The target was a bacterial DUF4242 domain-containing protein.

Target sequence: MSYTRVQVFEVPLSWSETMKMFRKTVEPSLNALKKQKVVSRWSSVQTGDHKGVCSGMVIAEFPNKAAMNKYLKTMAAIRDGIAADTGMQFWIYHGTVKASG

Starting antibody Fv, numbered sequentially along each chain: VH: EVQLQESGPSLVKPSQTLSLTCSVTGDSHISFIWSWIRKFPGNKLEYMGYITSGGYAYYHPSLKSRISITRDTSKNQYYLQLNSVTTEDTATYYCASGMATVWGAGTTVTVSS VL: DIVLTQSPATLSVTPGDSVSLSCRASQSISSKLHWYQQKSHESPRLLIKYASTLVSGIPSRFSGSGSGTDFTLSINSVETEDFGMYFCQQARSWIRTFGGGTKLEIK

All structures and outcomes below are predictions from a structural model, plausible but unverified by experiment.

## Step 1: Heavy-chain Thr52

Changing heavy-chain Thr52 to Lys ranked lower than the start, which remained the working design. This CDR-H2 threonine had rested against target Leu13, whereas the variant could not be placed reliably. A long, charged side chain probably suited that nonpolar neighbour poorly.

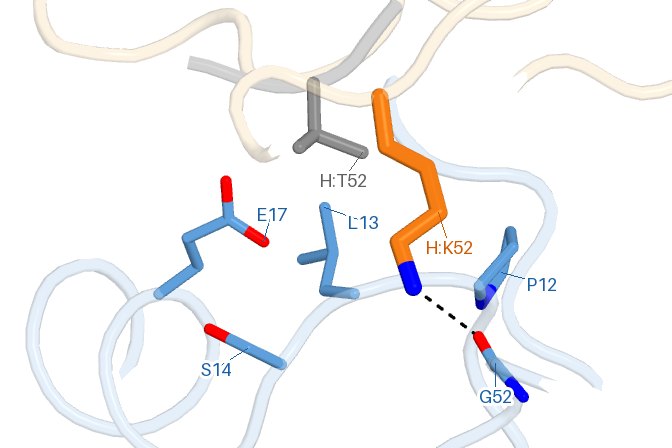
Heavy-chain Thr52 to Lys, with the old side chain gray, the new one orange and target residues, including Leu13 and Glu17, blue. The close-ups each come from a single predicted structure, whose polar contacts are dashed; a bond that most other predictions lack is treated as absent in the text.

## Step 2: Heavy-chain Gly98 and light-chain Arg92

Heavy-chain Gly98 to Asn, together with light-chain Arg92 to Phe, came out far behind in the prediction. The glycine had grazed target Asp85, and the arginine's backbone had hydrogen-bonded to target Gln89. No dependable pose emerged. CDR-H3 may have lacked room for asparagine, but neither edit was tested alone.

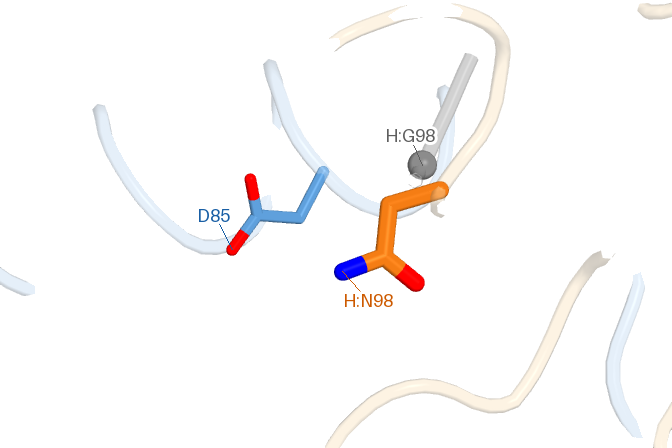
Heavy-chain Gly98 to Asn beside target Asp85.

## Step 3: Heavy-chain Phe32

Heavy-chain Phe32 to Ile was predicted to be harmful. From CDR-H1, the ring had lain against target Leu13, Lys20 and Met21. The variant's placement was uncertain, perhaps because a smaller, branched side chain could not cover that patch.

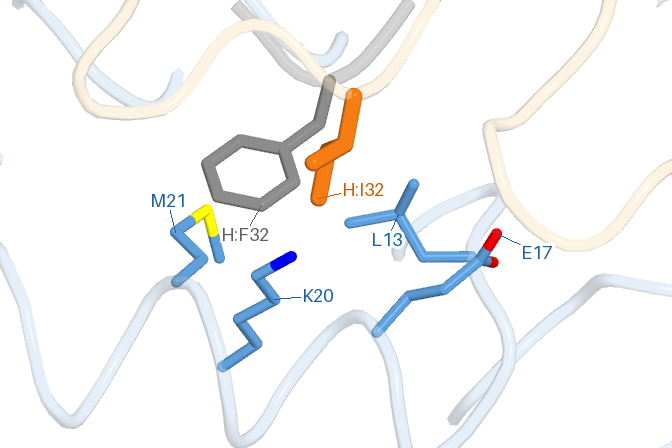
Heavy-chain Phe32 to Ile near target Leu13, Lys20 and Met21.

## Step 4: Heavy-chain Gly54, light-chain Val55 and Arg92

Heavy-chain Gly54 to Ala, light-chain Val55 to Glu and light-chain Arg92 to Asn together ranked higher, giving a new working design. The alanine preserved a backbone hydrogen bond to target Glu17, and neither the valine nor the glutamate made steady contact. The asparagine only brushed target Gln89, giving up the arginine's backbone bond.

Elsewhere, light-chain His34 and Thr53 gained packing against target Ala84 and Asp80, respectively. Heavy-chain Phe32 stopped packing against target Leu13, as did light-chain Lys32 against target Gln89, and light-chain Tyr50 lost its bond to the backbone of target Ala83. No single edit could be credited.

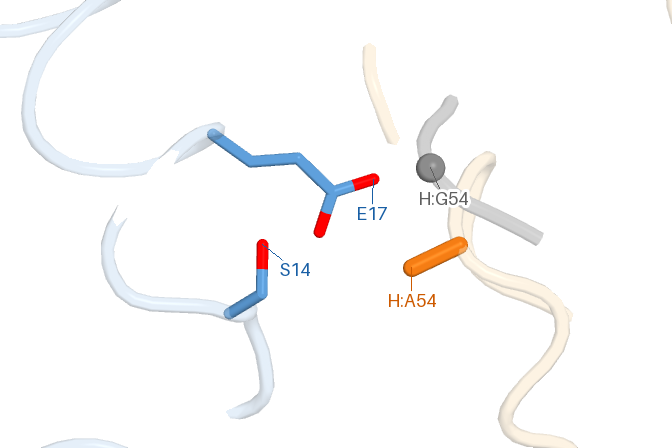
Heavy-chain Gly54 to Ala near target Ser14 and Glu17.

## Step 5: Heavy-chain Thr52, Ser53 and Met99

With heavy-chain Thr52 to Ile, Ser53 to Tyr and Met99 to Tyr, predicted binding was greatly reduced. The threonine had skimmed target Pro12, Leu13 and Glu17, and the serine's backbone had bonded to that glutamate. The methionine had lain along target Asp85, Thr86 and Gly87, hydrogen-bonding backbone to backbone with the aspartate. Added bulk may have disrupted this fit, but the variant gave no trustworthy structure to inspect.

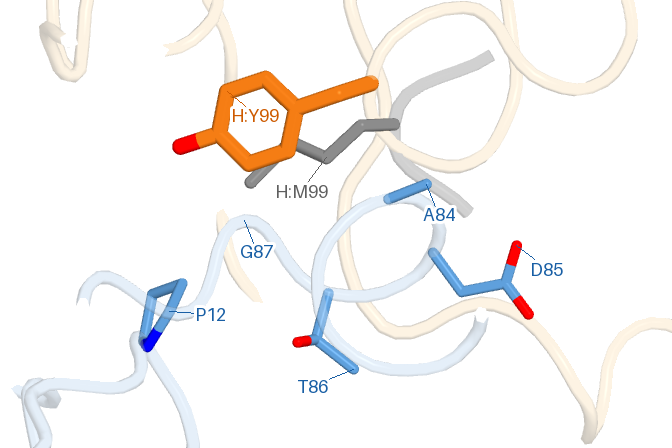
Heavy-chain Met99 to Tyr beside target Asp85, Thr86 and Gly87.

## Step 6: Heavy-chain Tyr56

Heavy-chain Tyr56 to Gly was inferior by the score. The CDR-H2 ring had covered target loop residues Lys51 and Gly52, while glycine held no lasting contact, which probably explained the loss. Heavy-chain Phe32 regained target Leu13, but light-chain Thr53 lost its packing against target Asp80.

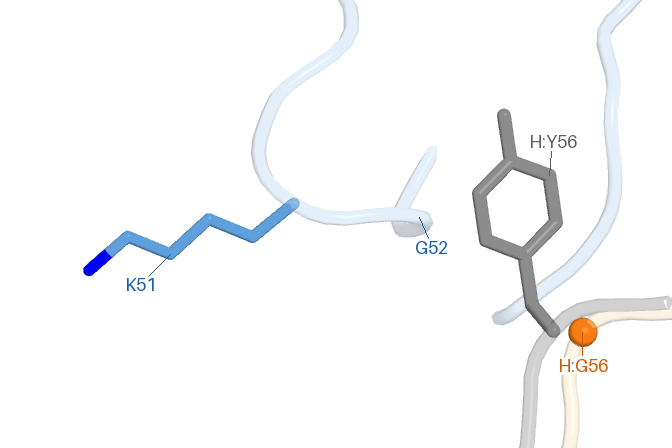
Heavy-chain Tyr56 to Gly beside target Lys51 and Gly52.

## Step 7: Heavy-chain Ser97

Heavy-chain Ser97 to Asp came out behind in the prediction. The serine's faint contact with target Asp85 disappeared, possibly because two carboxylates repelled each other. Gains between heavy-chain Phe32 and target Leu13, and between heavy-chain Ser53 and target Glu17, did not compensate.

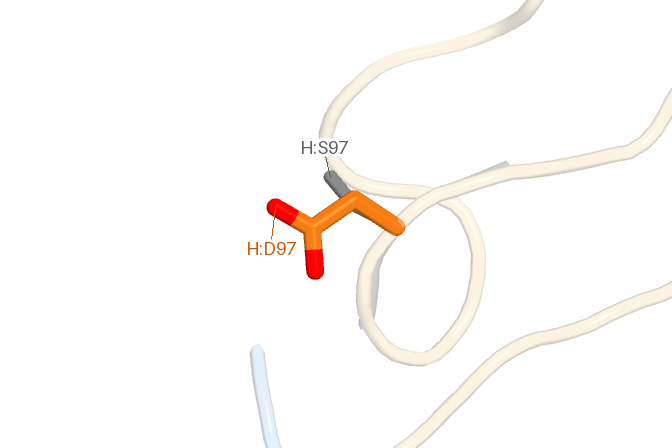
Heavy-chain Ser97 to Asp, with no target residue near enough to show.

## Step 8: Heavy-chain Tyr58

Heavy-chain Tyr58 to Asp was predicted to be helpful and entered the working design. The tyrosine had hydrogen-bonded to the backbone of target Lys51, yet aspartate made no persistent contact, so the contacts did not explain the gain. Longer-range attraction to that lysine was one possibility.

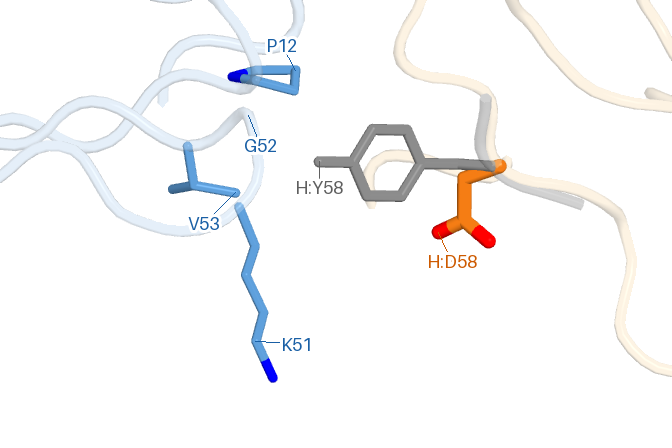
Heavy-chain Tyr58 to Asp near target Pro12, Lys51 and Val53.

## Step 9: Heavy-chain Ile33 and light-chain Lys32

Pairing heavy-chain Ile33 to Thr with light-chain Lys32 to His ranked far lower. The isoleucine had nestled against target Leu13 and Thr86, whereas threonine hydrogen-bonded to the backbone of target Asp85. Histidine retained the lysine's bond to target Gln89. Lost nonpolar packing seemed the likelier cause, although the edits were not separated.

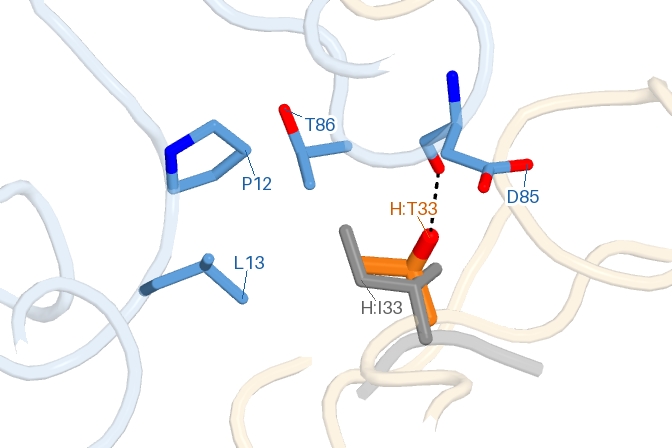
Heavy-chain Ile33 to Thr among target Leu13, Asp85 and Thr86.

## Step 10: Heavy-chain Tyr50 and Thr52

Heavy-chain Tyr50 to Asn plus Thr52 to Tyr sharply reduced predicted binding. The original residues had met target Pro12 and Leu13, respectively, and the variant found no convincing pose. Removing one ring may have left a gap, and adding the other may have crowded the loop.

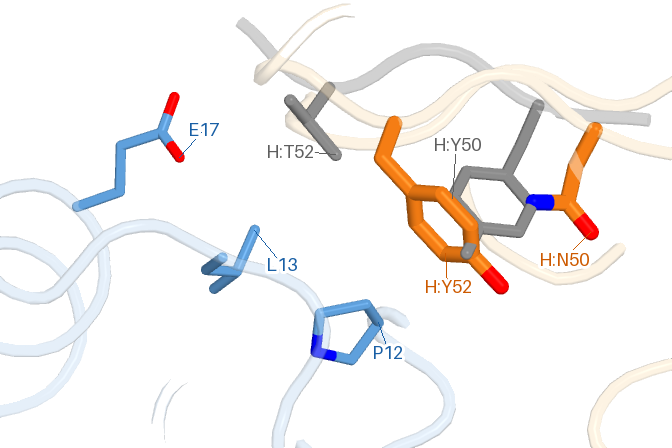
Heavy-chain Tyr50 to Asn and Thr52 to Tyr near target Pro12, Leu13 and Glu17.

## Step 11: Heavy-chain Tyr56

The design with heavy-chain Tyr56 to Lys ranked lower. Lysine still reached target Lys51 but not Gly52, while light-chain Tyr50 picked up contact with target Ala84. Taken with the glycine result, this suggested that the target loop preferred a broad ring to either a flexible chain or an empty space.

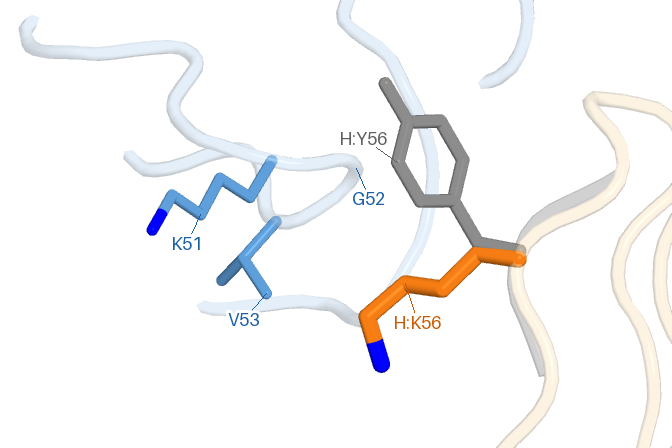
Heavy-chain Tyr56 to Lys beside target Lys51, Gly52 and Val53.

## Step 12: Tyr50 in both chains

Heavy-chain Tyr50 to Phe with light-chain Tyr50 to His left predicted binding about unchanged, and neither was kept. Phenylalanine maintained the contact with target Pro12, while histidine held target Asp80 but lost Ala83. Heavy-chain Tyr56 exchanged target Lys51 for Pro12 and Val53, and heavy-chain Phe32 lost target Met21. These shifts apparently balanced or mattered little.

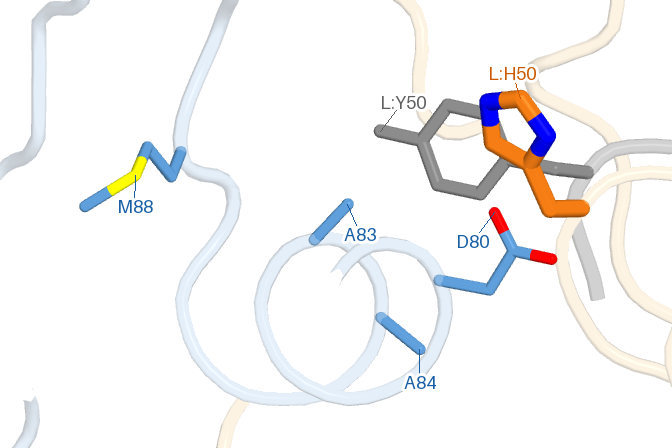
Light-chain Tyr50 to His near target Asp80, Ala83 and Ala84.

## Step 13: Heavy-chain Tyr50 and light-chain Trp94

Heavy-chain Tyr50 to Met combined with light-chain Trp94 to Ile was far inferior by the score. Both rings had touched target Pro12. The CDR-L3 tryptophan had also spanned target Glu10, Val11, Val53 and Gly87, hydrogen-bonding to the glycine's backbone. Isoleucine offered neither that breadth nor a side-chain donor, a plausible cause, though the paired edit and an unreliable pose left it unproven.

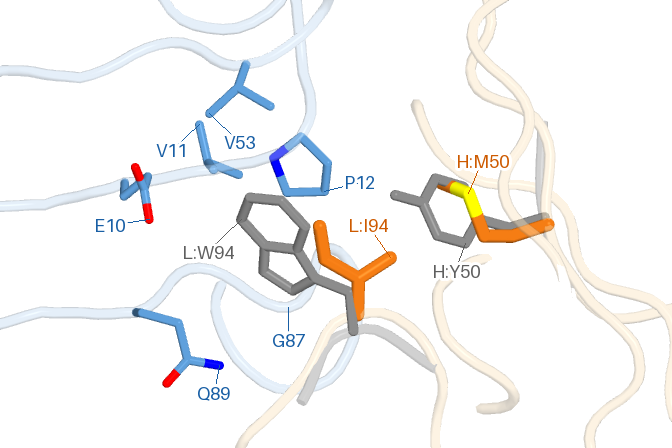
Light-chain Trp94 to Ile and heavy-chain Tyr50 to Met, laid onto the earlier design's pose near target Pro12, Val53 and Gly87.

## Step 14: Heavy-chain His29

Heavy-chain His29 to Ser improved predicted binding and was carried forward. Histidine had made only glancing contact with target Lys24, whereas serine hydrogen-bonded to it. The small polar residue probably made a better partner for the lysine's amino group.

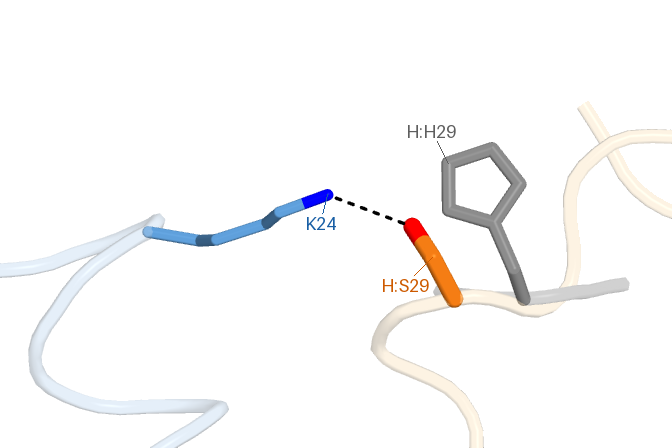
Heavy-chain His29 to Ser beside target Lys24.

## Step 15: Heavy-chain Ile30 and light-chain Ala91

Heavy-chain Ile30 to Leu and light-chain Ala91 to Gly jointly came out ahead in the prediction, and both joined the working design. Leucine leaned on target Lys24 as isoleucine had, and glycine kept the backbone hydrogen bond to target Gln89. The unchanged contacts revealed neither the reason nor which edit mattered.

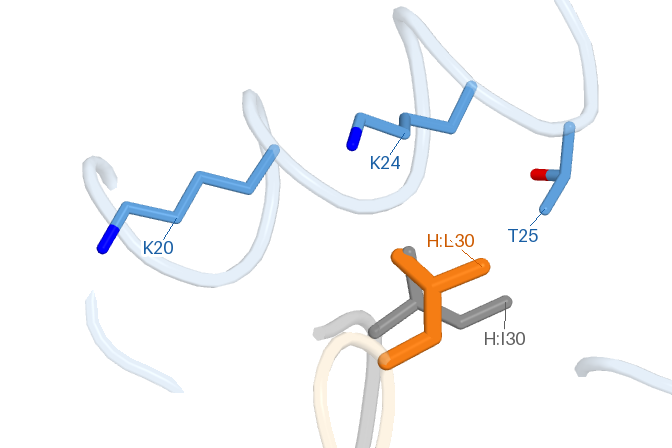
Heavy-chain Ile30 to Leu near target Lys20, Lys24 and Thr25.

## Step 16: Heavy-chain Tyr50

On its own, heavy-chain Tyr50 to Phe was predicted to be harmless, ranking about level, and was not adopted. Either ring sat against target Pro12, suggesting that the hydroxyl was dispensable. Heavy-chain Tyr56 again traded target Lys51 for Pro12 and Val53, and heavy-chain Phe32 gained target Leu13.

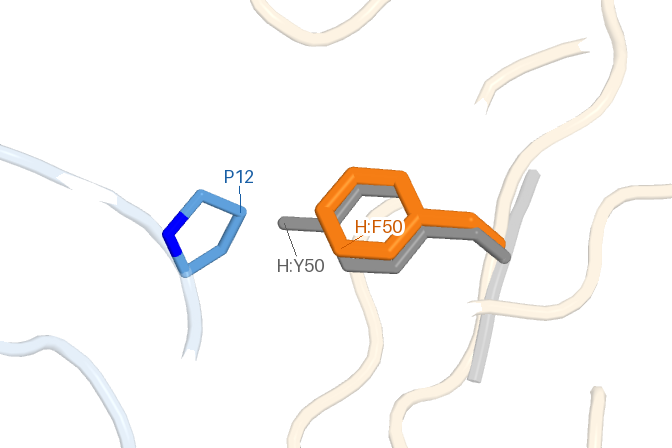
Heavy-chain Tyr50 to Phe beside target Pro12.

## The resulting design

The best design was that of step 15, which ranked far higher than the start and had a confidently predicted interface. It carried heavy-chain Ser29, Leu30, Ala54 and Asp58, with light-chain Glu55, Gly91 and Asn92.

Final sequence: VH: EVQLQESGPSLVKPSQTLSLTCSVTGDSSLSFIWSWIRKFPGNKLEYMGYITSAGYADYHPSLKSRISITRDTSKNQYYLQLNSVTTEDTATYYCASGMATVWGAGTTVTVSS VL: DIVLTQSPATLSVTPGDSVSLSCRASQSISSKLHWYQQKSHESPRLLIKYASTLESGIPSRFSGSGSGTDFTLSINSVETEDFGMYFCQQGNSWIRTFGGGTKLEIK

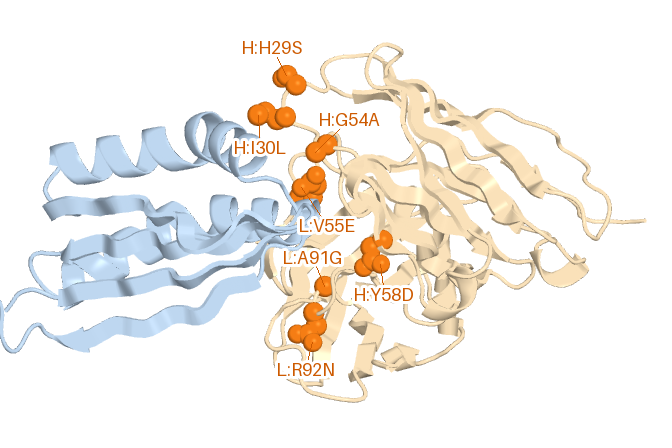
The whole final complex, with the target pale blue, the binder pale orange and side chains that differ from the start as orange spheres.

The predictions favored aromatic and nonpolar cover for the target's loops. Heavy-chain position 50 accepted either Tyr or Phe against target Pro12, and heavy-chain Tyr56 outranked both replacements at target Lys51 and Gly52. Light-chain Trp94 bridged target Pro12, Val53 and Gly87, while heavy-chain Ile33 and Met99 met target Thr86, although these three binder residues were altered only alongside others. Along the target helix, the preference was for a ring at heavy-chain 32 beside target Lys20, and a small polar residue at heavy-chain 29 near target Lys24, though the serine's bond was not among the final contacts.

Hydrogen bonds completed the modelled interface. The backbones of heavy-chain Ala54, heavy-chain Met99 and light-chain Gly91 engaged target Glu17, Asp85 and Gln89, respectively. Heavy-chain Thr101 and light-chain Thr53 and Arg96 bonded to the target helix between Asp80 and Asp85, and light-chain Lys32 to target Gln89.

The predictions disfavored lysine at heavy-chain 52, aspartate at heavy-chain 97, and loss of the rings at heavy-chain 32 and 56. They went most strongly against combinations that enlarged heavy-chain Thr52 or Gly98, or shrank heavy-chain Ile33 or light-chain Trp94. Overall, they favored keeping the central packing intact and making modest edits around it.